Scientist: The target is the XisI protein from Bacteroidota: MEKVKKYQKIILQVLEEYASIKSPFMPEVENLIIADTKNHHYQLVRMGWYKDRHVHYTVFHFDILDNKVWIQENRTDVKIDEELIEAGIAAKDICSGMEHPAMRRLVEGARA

The starting design is an 84-residue minibinder: MTRRERFKARQAVTRAFFEALAEAARRRVPGATPEDVIDLLLFLIQSEGWPLPFSFPPPPGKPWRYAGDSIEELAAMVERRLRQ

The two are predicted to dock like this:
């Protein structure tokens, strides 16, 4: 089976689970899943309005590139790499795009 | 605990954290509203890059913290914003 199709399914399932977490006091703010299934860019975005204030921020951004899952944005305090592993993505296939390349050795060493 | 159960718990905890912060803010400034807390949190998340607090609750006996700050420290931030 294509690894990319497996990882895509896992990513979308995880995004849907987090999209179910509503903003309890901001009923005009929605959770949007934005998916480019052709080029493999996947986002969870919170967007809408609170009073006259525009709300717009990316909660998660994942890419699939070279058979690996790149965590490009995580605006939560959850260890999303561990969540993806629990959901079935091989740990060796998870990469962080949120760190400058010079710092990756320290993080990967601690995880490995 | 199942994954579905963990996600339901996270939603309840997020609400409890928000309510605790609103109560603390009201104790510091009697006119503070829940909306003042939302204004602070949106500023922190959108402008200052603070994370969404989905990893709650703290272990039993440990205080609530958000990005290293206690409820009382966050309530003081609400107070400063209202007095400007």
């Amino acid at each position: 089976m294509e690894k990319v199709k497996k990882y895509q399914k896992i990513i979308l399932q995880v995004l849907e689970e987090y999209a179910s977490i509503k903003s309890p006091f901001m009923p005009e703010v929605e959770n949007l899943i934005i998916a480019d299934t052709k080029n493999h860019h996947y986002q969870l975005v919170r967007m809408g309005w609170y009073k006259d204030r525009h709300v717009h921020y990316t909660v998660f951004h994942f890419d699939i590139l070279d058979n690996k899952v790149w965590i490009q944005e995580n605006r939560t305090d959850v260890k999303i790499d561990e969540e993806l592993i629990e959901a079935g993505i091989a740990a060796k296939d998870i990469c962080s795009g949120m760190e400058h390349p010079a710092m990756r050795r320290l993080v990967e060493g601690a995880r490995a | 605990m199942t994954r579905r159960e963990r996600f339901k718990a996270r939603q309840a905890v997020t609400r409890a954290f928000f309510e605790a912060l609103a109560e603390a803010a009201r104790r510091r400034v009697p006119g503070a509203t829940p909306e003042d807390v939302i204004d602070l949190l949106l500023f922190l998340i959108q402008s200052e890059g603070w994370p969404l607090p989905f990893s709650f609750p703290p272990p039993p006996g440990k205080p609530w913290r958000y990005a290293g700050d206690s409820i009382e420290e966050l309530a003081a931030m609400v107070e400063r914003r209202l007095r400007q």

All structures and binding outcomes here are computed, not measured.

If the binder carries F18V, would you call it stronger or weaker?

Colleague: Neither; predicted binding is comparable. In helix 1, phenylalanine rests against the target's F25, and the smaller valine keeps that contact, so the ring seems dispensable. The starting design remains the running best.

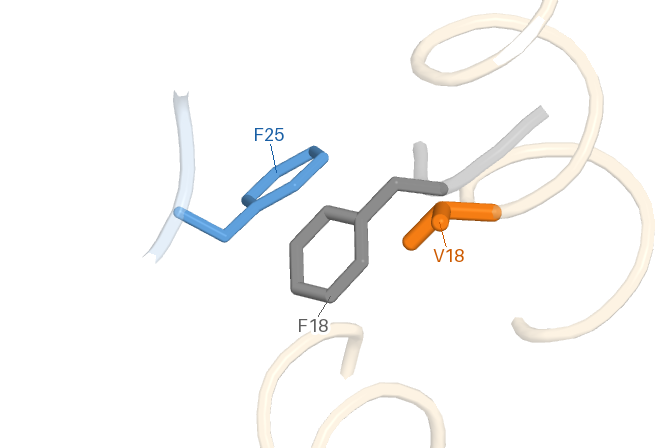
F18V beside target F25, with the old side chain gray, the new one orange and the target's residues blue. Only one of the repeated predictions is pictured each time, with dashes for its possible hydrogen bonds; the text goes by what most predictions agree on, which may be fewer bonds.

Scientist: How does Q46M/L52A change binding?

Colleague: It leaves predicted binding about as is, and neither mutation is kept. In helix 2, methionine gives up glutamine's hydrogen bond to the target's H56 backbone but lies against V55 as well as Y57. In the binder's loop, alanine loses leucine's packing against target R46, Y57, V59 and T76, while keeping the backbone hydrogen bonds to R75 and D77.

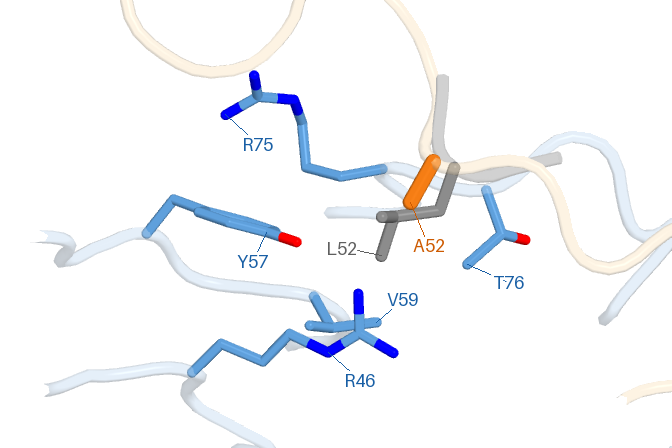
L52A with target R46, Y57, V59, R75 and T76.

Scientist: Is binding impaired by R3E/E19S/L42F/F54I?

Colleague: Yes, severely, in the prediction, and no reliable bound structure emerges. Binder R3 forms salt bridges with target E17 and E86, which would probably repel a glutamate. But L42, against target Y50, R53 and V55, changes too, as does F54, against Y18, I21 and T76, so the blame can't be assigned. Binder E19 has no stable contact.

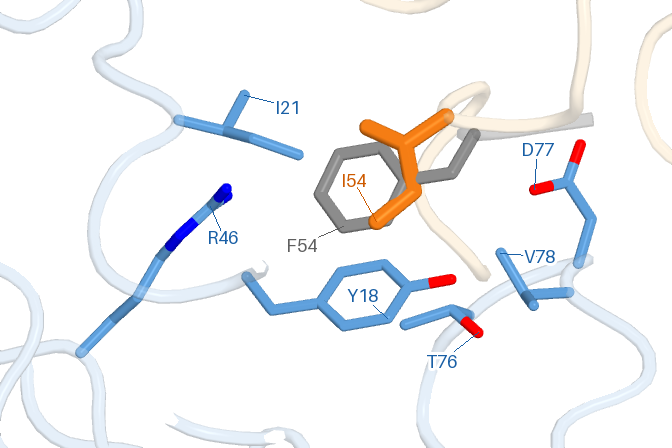
F54I with target Y18, I21, R46, T76, D77 and V78.

Scientist: Would the R15M variant bind less well than the running best?

Colleague: No, it is predicted to bind about as well. The arginine in helix 1 only grazes the target's P24 and F25. Methionine settles against both, a reasonable nonpolar match, but brings no clear benefit and isn't kept.

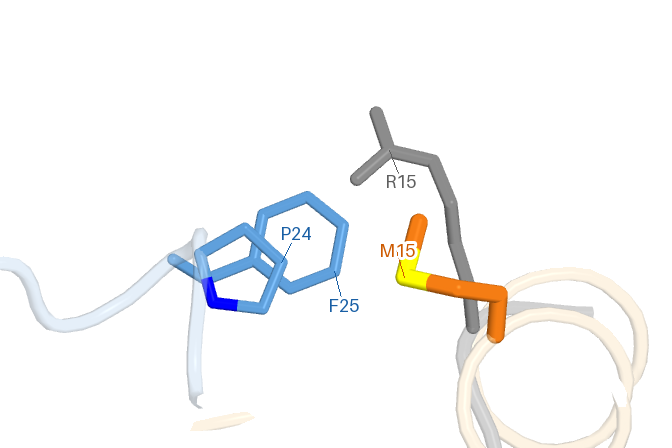
R15M beside target P24 and F25.

Scientist: Might E35A/G49W be expected to bind more poorly?

Colleague: Yes, poorer binding is expected. E35 in helix 2 leans on target K51, and the binder's loop residue G49 brushes target R75. Alanine may shed a useful contact, or tryptophan may crowd the loop, but the variant's placement is too uncertain to tell.

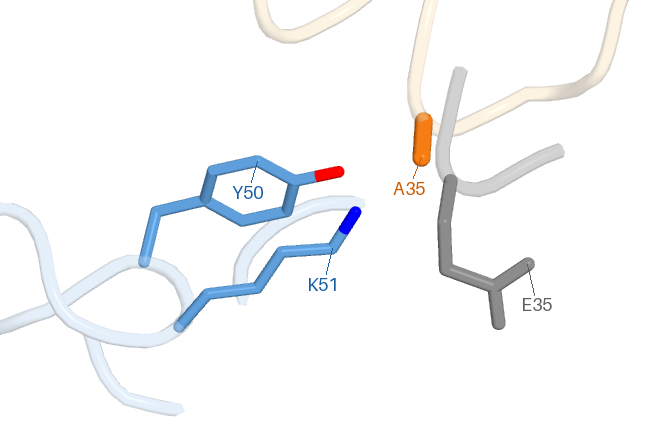
E35A near target Y50 and K51.

Scientist: With R10W/Q46S/L52V/F54E, is the binder stronger or weaker?

Colleague: Weaker, by prediction, with no dependable pose. Binder R10 hydrogen-bonds to target Y18 and pairs with E83, a salt bridge tryptophan cannot make. F54E puts an acid near target D77, while Q46S and L52V shorten side chains that meet target Y57. Any of these could contribute.

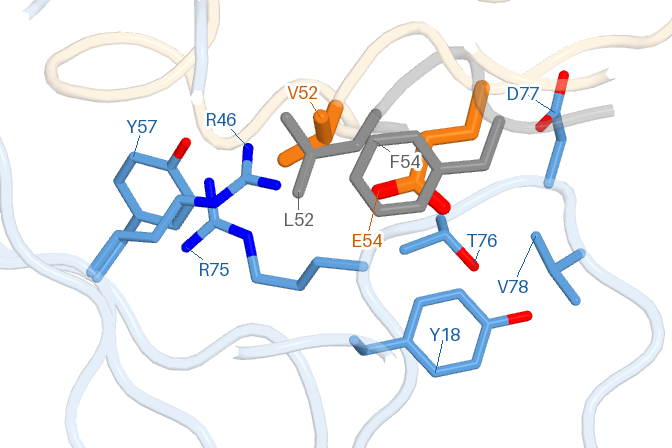
L52V and F54E with target Y18, R46, Y57, R75, T76, D77 and V78.

Scientist: Briefly, what does I38V do to binding?

Colleague: It leaves computed binding much the same. From helix 2, both isoleucine and valine reach the target's F25, M26 and Y50, so this hydrophobic patch appears to tolerate one less methyl group. The running best keeps I38.

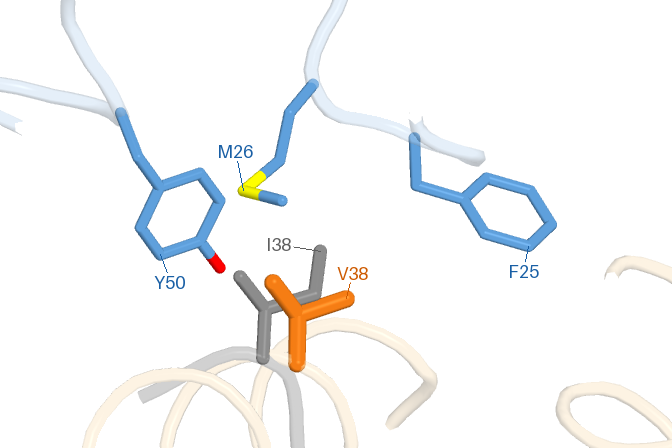
I38V against target F25, M26 and Y50.

Scientist: Does G49Q/S55R impair binding?

Colleague: Yes, predicted binding is impaired. The binder's S55 hydrogen-bonds to target D77 through both backbone and side chain. Arginine offers a complementary charge but may be too long for that arrangement, and replacing glycine near target R75 could strain the loop. Without a trustworthy pose, both ideas stay tentative.

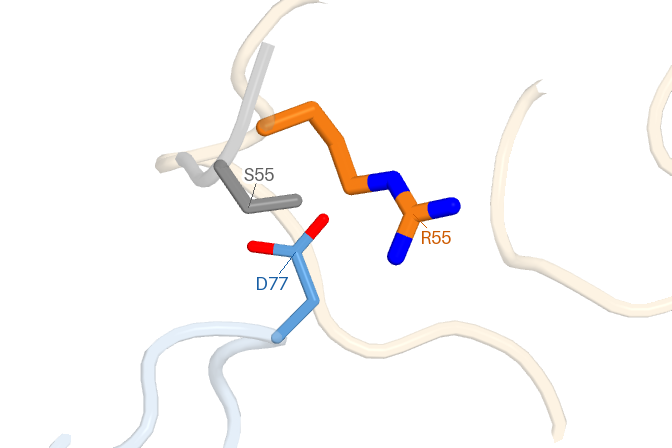
S55R near target D77, with the variant laid onto the earlier design's pose.

Scientist: Would F7I/K8R/R15I/F56S bind less well than the running best?

Colleague: No, it is predicted to bind far better, and becomes the running best. In helix 1, I7 keeps phenylalanine's contacts with target E17 and I21 but loses Y18, while I15 sits against P24, which arginine only skims. Positions 8 and 56 make no lasting contact before or after. Elsewhere, binder I45 gains packing with target R75 and F54 with V78, while L52 leaves Y57. These modest shifts don't explain so large a gain, and no single mutation can take the credit.

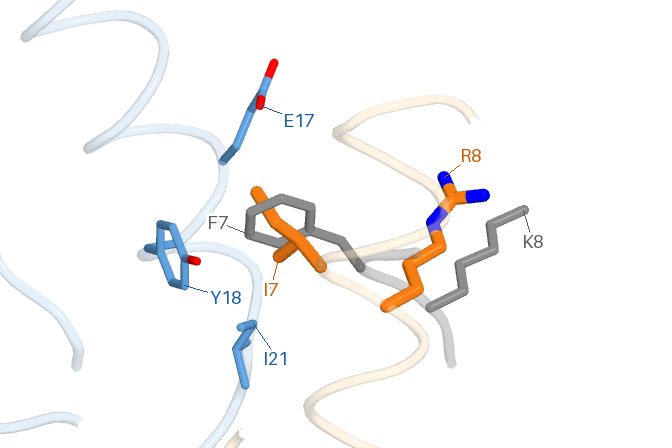
F7I and K8R with target E17, Y18 and I21.

Scientist: Might I45R be expected to bind more poorly?

Colleague: Yes, far poorer binding is expected, and the binder can't be placed reliably. I45 in helix 2 nestles against target Y57 and R75, and its backbone hydrogen-bonds to R75. Arginine probably disturbs that fit while bringing two positive charges together.

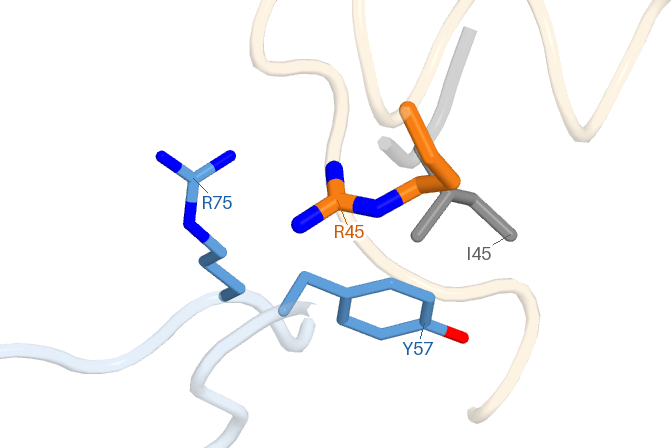
I45R beside target Y57 and R75.

Scientist: Would you call R3E/R10E a stronger or weaker binder?

Colleague: Much weaker, as predicted, with no convincing bound arrangement. Binder R3 pairs with target E17, and R10 pairs with E83 while also contacting Y18 and V78. Reversing both charges likely turns attraction to this acidic surface into repulsion, though their separate shares are unknown.

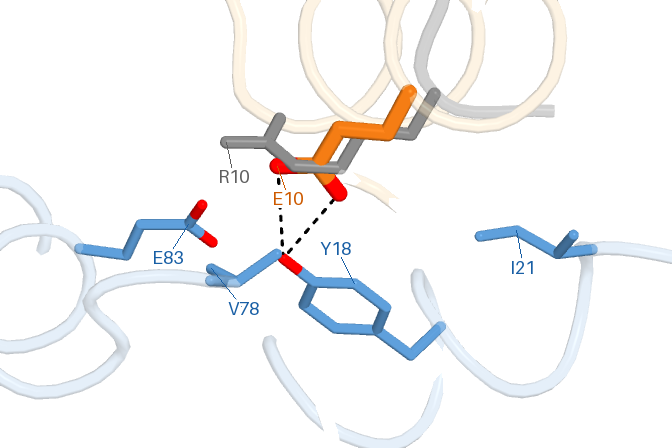
R10E with target Y18, I21, V78 and E83.

Scientist: How does L52S affect binding?

Colleague: It erodes predicted binding. Serine loses leucine's packing with target R46, V59 and T76 and the backbone bond to D77, retaining the one to R75. Binder R10 also lets go of target Y18 and E83, although R3 picks up V14 and E83. Since alanine is tolerated in Q46M/L52A, size alone seems insufficient as a reason; polarity or the wider rearrangement may matter.

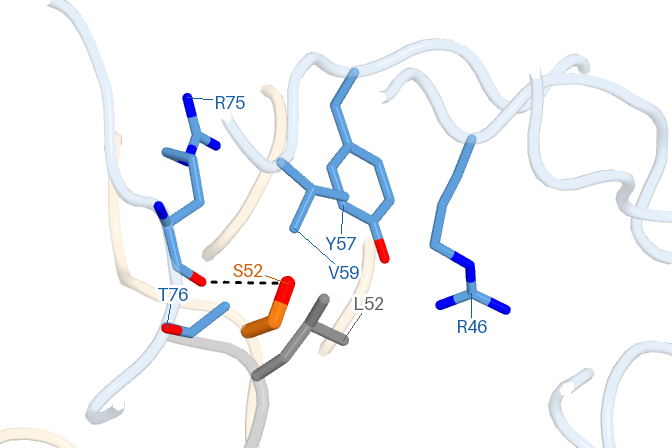
L52S with target R46, Y57, V59, R75 and T76.

Scientist: Is binding impaired by I7V/F18V?

Colleague: Not at all; predicted binding is enhanced, and both mutations join the running best. V7 keeps target E17 and I21 and adds S20, while V18 still meets F25. Binder D39 gains a hydrogen bond to target Y50 and a salt bridge with K51. F18V alone is neutral in the starting design, which hints at I7V, but the background here differs.

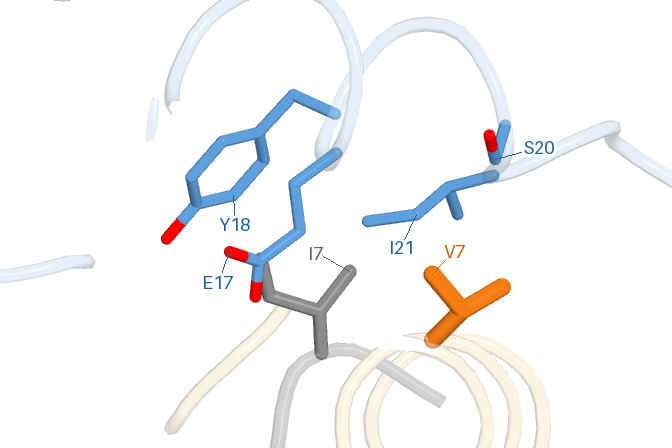
I7V with target E17, Y18, S20 and I21.

Scientist: Would F54P bind less well than the running best?

Colleague: No, it is modelled to bind better, and is carried forward. Phenylalanine lies against target Y18, I21, T76 and V78, with a backbone hydrogen bond to D77, whereas proline hardly reaches D77. Binder I38 and L52 gain packing with target M26 and Y57, respectively, and W50 gains a backbone bond to R75. Meanwhile, binder V7 leaves target E17, and R10 and D39 lose their hydrogen bonds to Y18 and Y50. The contacts don't readily explain the gain; proline may stiffen the loop in a favorable shape.

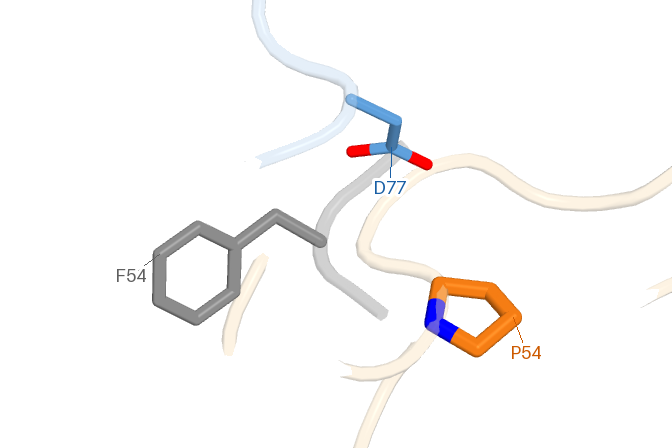
F54P near target D77, with the old binder laid onto the new pose.

Scientist: Might R3N/Q46Y be expected to bind more poorly?

Colleague: Yes, much poorer binding is expected. Asparagine trades the salt bridge with target E17 for a hydrogen bond. Binder Q46 bonds to the backbone of target H54 and H56 and rests against V55 and Y57, but tyrosine only skims the histidines, perhaps being too bulky to fit. Binder R10 regains target Y18, evidently without making up the loss. Either mutation could be responsible.

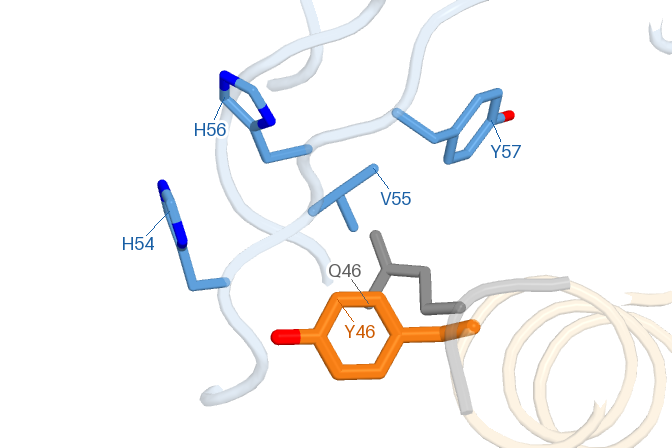
Q46Y with target H54, V55, H56 and Y57.

Scientist: Does I45F give a stronger or weaker binder?

Colleague: A far weaker one, by prediction. Phenylalanine retains isoleucine's packing with target Y57 and backbone bond to R75, but binder L42 loses target M26, and Q46 loses Y57. The ring may push its helix 2 neighbors away. Together with I45R, this suggests little room for a larger side chain.

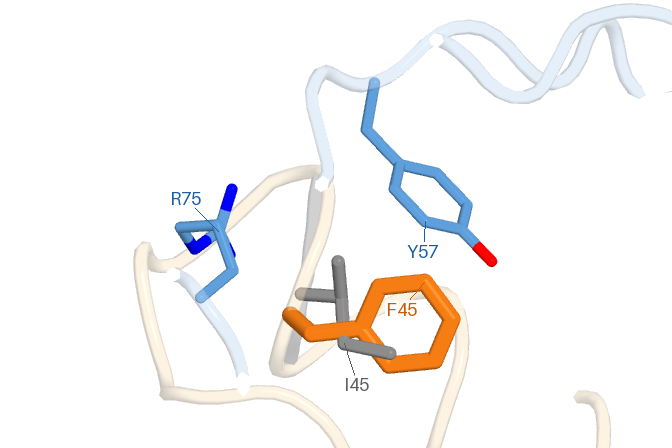
I45F beside target Y57 and R75.

Scientist: How does R8Y/Q46S change binding?

Colleague: It erodes computed binding. At position 8 in helix 1, tyrosine touches target I21, as arginine now does. Serine loses glutamine's hydrogen bonds to the target's H54 and H56 and its packing, keeping only a faint contact with Y57. It may be too short, though the pair doesn't isolate that effect.

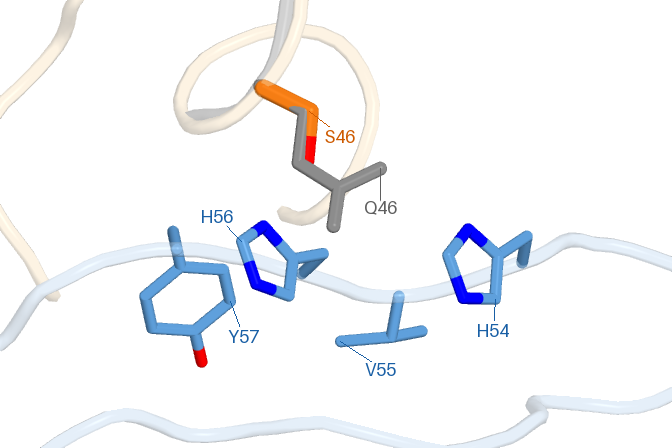
Q46S with target H54, V55, H56 and Y57.

Scientist: Is binding impaired by R3H?

Colleague: No, predicted binding is preserved. Histidine loses the salt bridge with target E17, but hydrogen-bonds to E17 and E83 and lies against V14, E17 and Y18, which may compensate. The running best keeps R3.

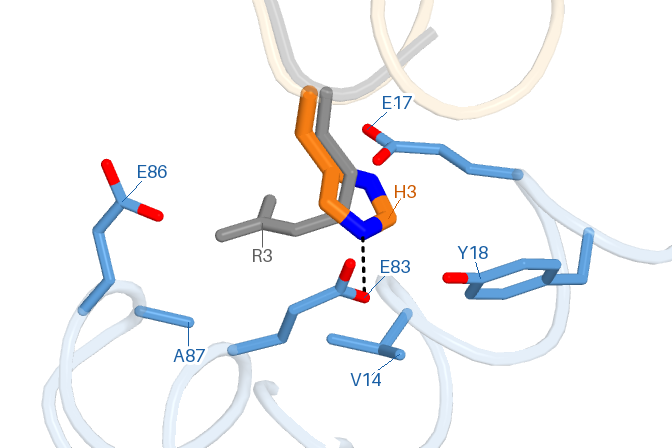
R3H with target V14, E17, Y18, E83, E86 and A87.

Scientist: Which design comes out best overall?

Colleague: The one carrying F7V/K8R/R15I/F18V/F54P/F56S relative to the start. It is predicted to bind far better than the starting design, with a confidently modelled interface: MTRRERVRARQAVTIAFVEALAEAARRRVPGATPEDVIDLLLFLIQSEGWPLPPSSPPPPGKPWRYAGDSIEELAAMVERRLRQ

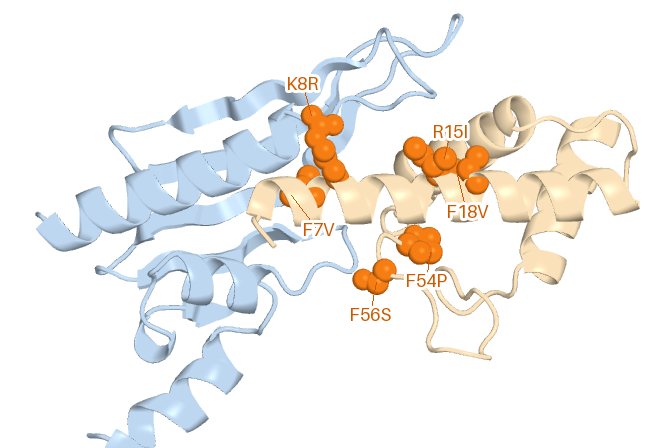
The whole final complex, with the target pale blue, the binder pale orange and side chains that differ from the start as orange spheres.

Scientist: What does this target want from a binder?

Colleague: The predictions favor positive charge on helix 1, where R3, R6 and R10 pair with target E17, E86 and E83, though histidine also serves at position 3. Compact nonpolar residues at binder positions 7, 15 and 18 suit the target's I21, P24 and F25, although their gains come only in combinations.

On helix 2, they favor isoleucine or valine at 38 and leucine at 42 for the patch around target M26 and Y50, with E35 and D39 facing target K51 and R53. Beside target Y57, they favor isoleucine at 45 and a long, slender glutamine or methionine at 46. In the binder's loop, they favor a nonpolar residue at 52, proline at 54 and serine at 55, with backbone hydrogen bonds to target R75 and D77.

They argue against acids at binder positions 3 and 10 together, arginine or phenylalanine at 45, and serine at 52. Serine or tyrosine at 46 and replacements for G49 also look risky, though that evidence comes only from combined mutations.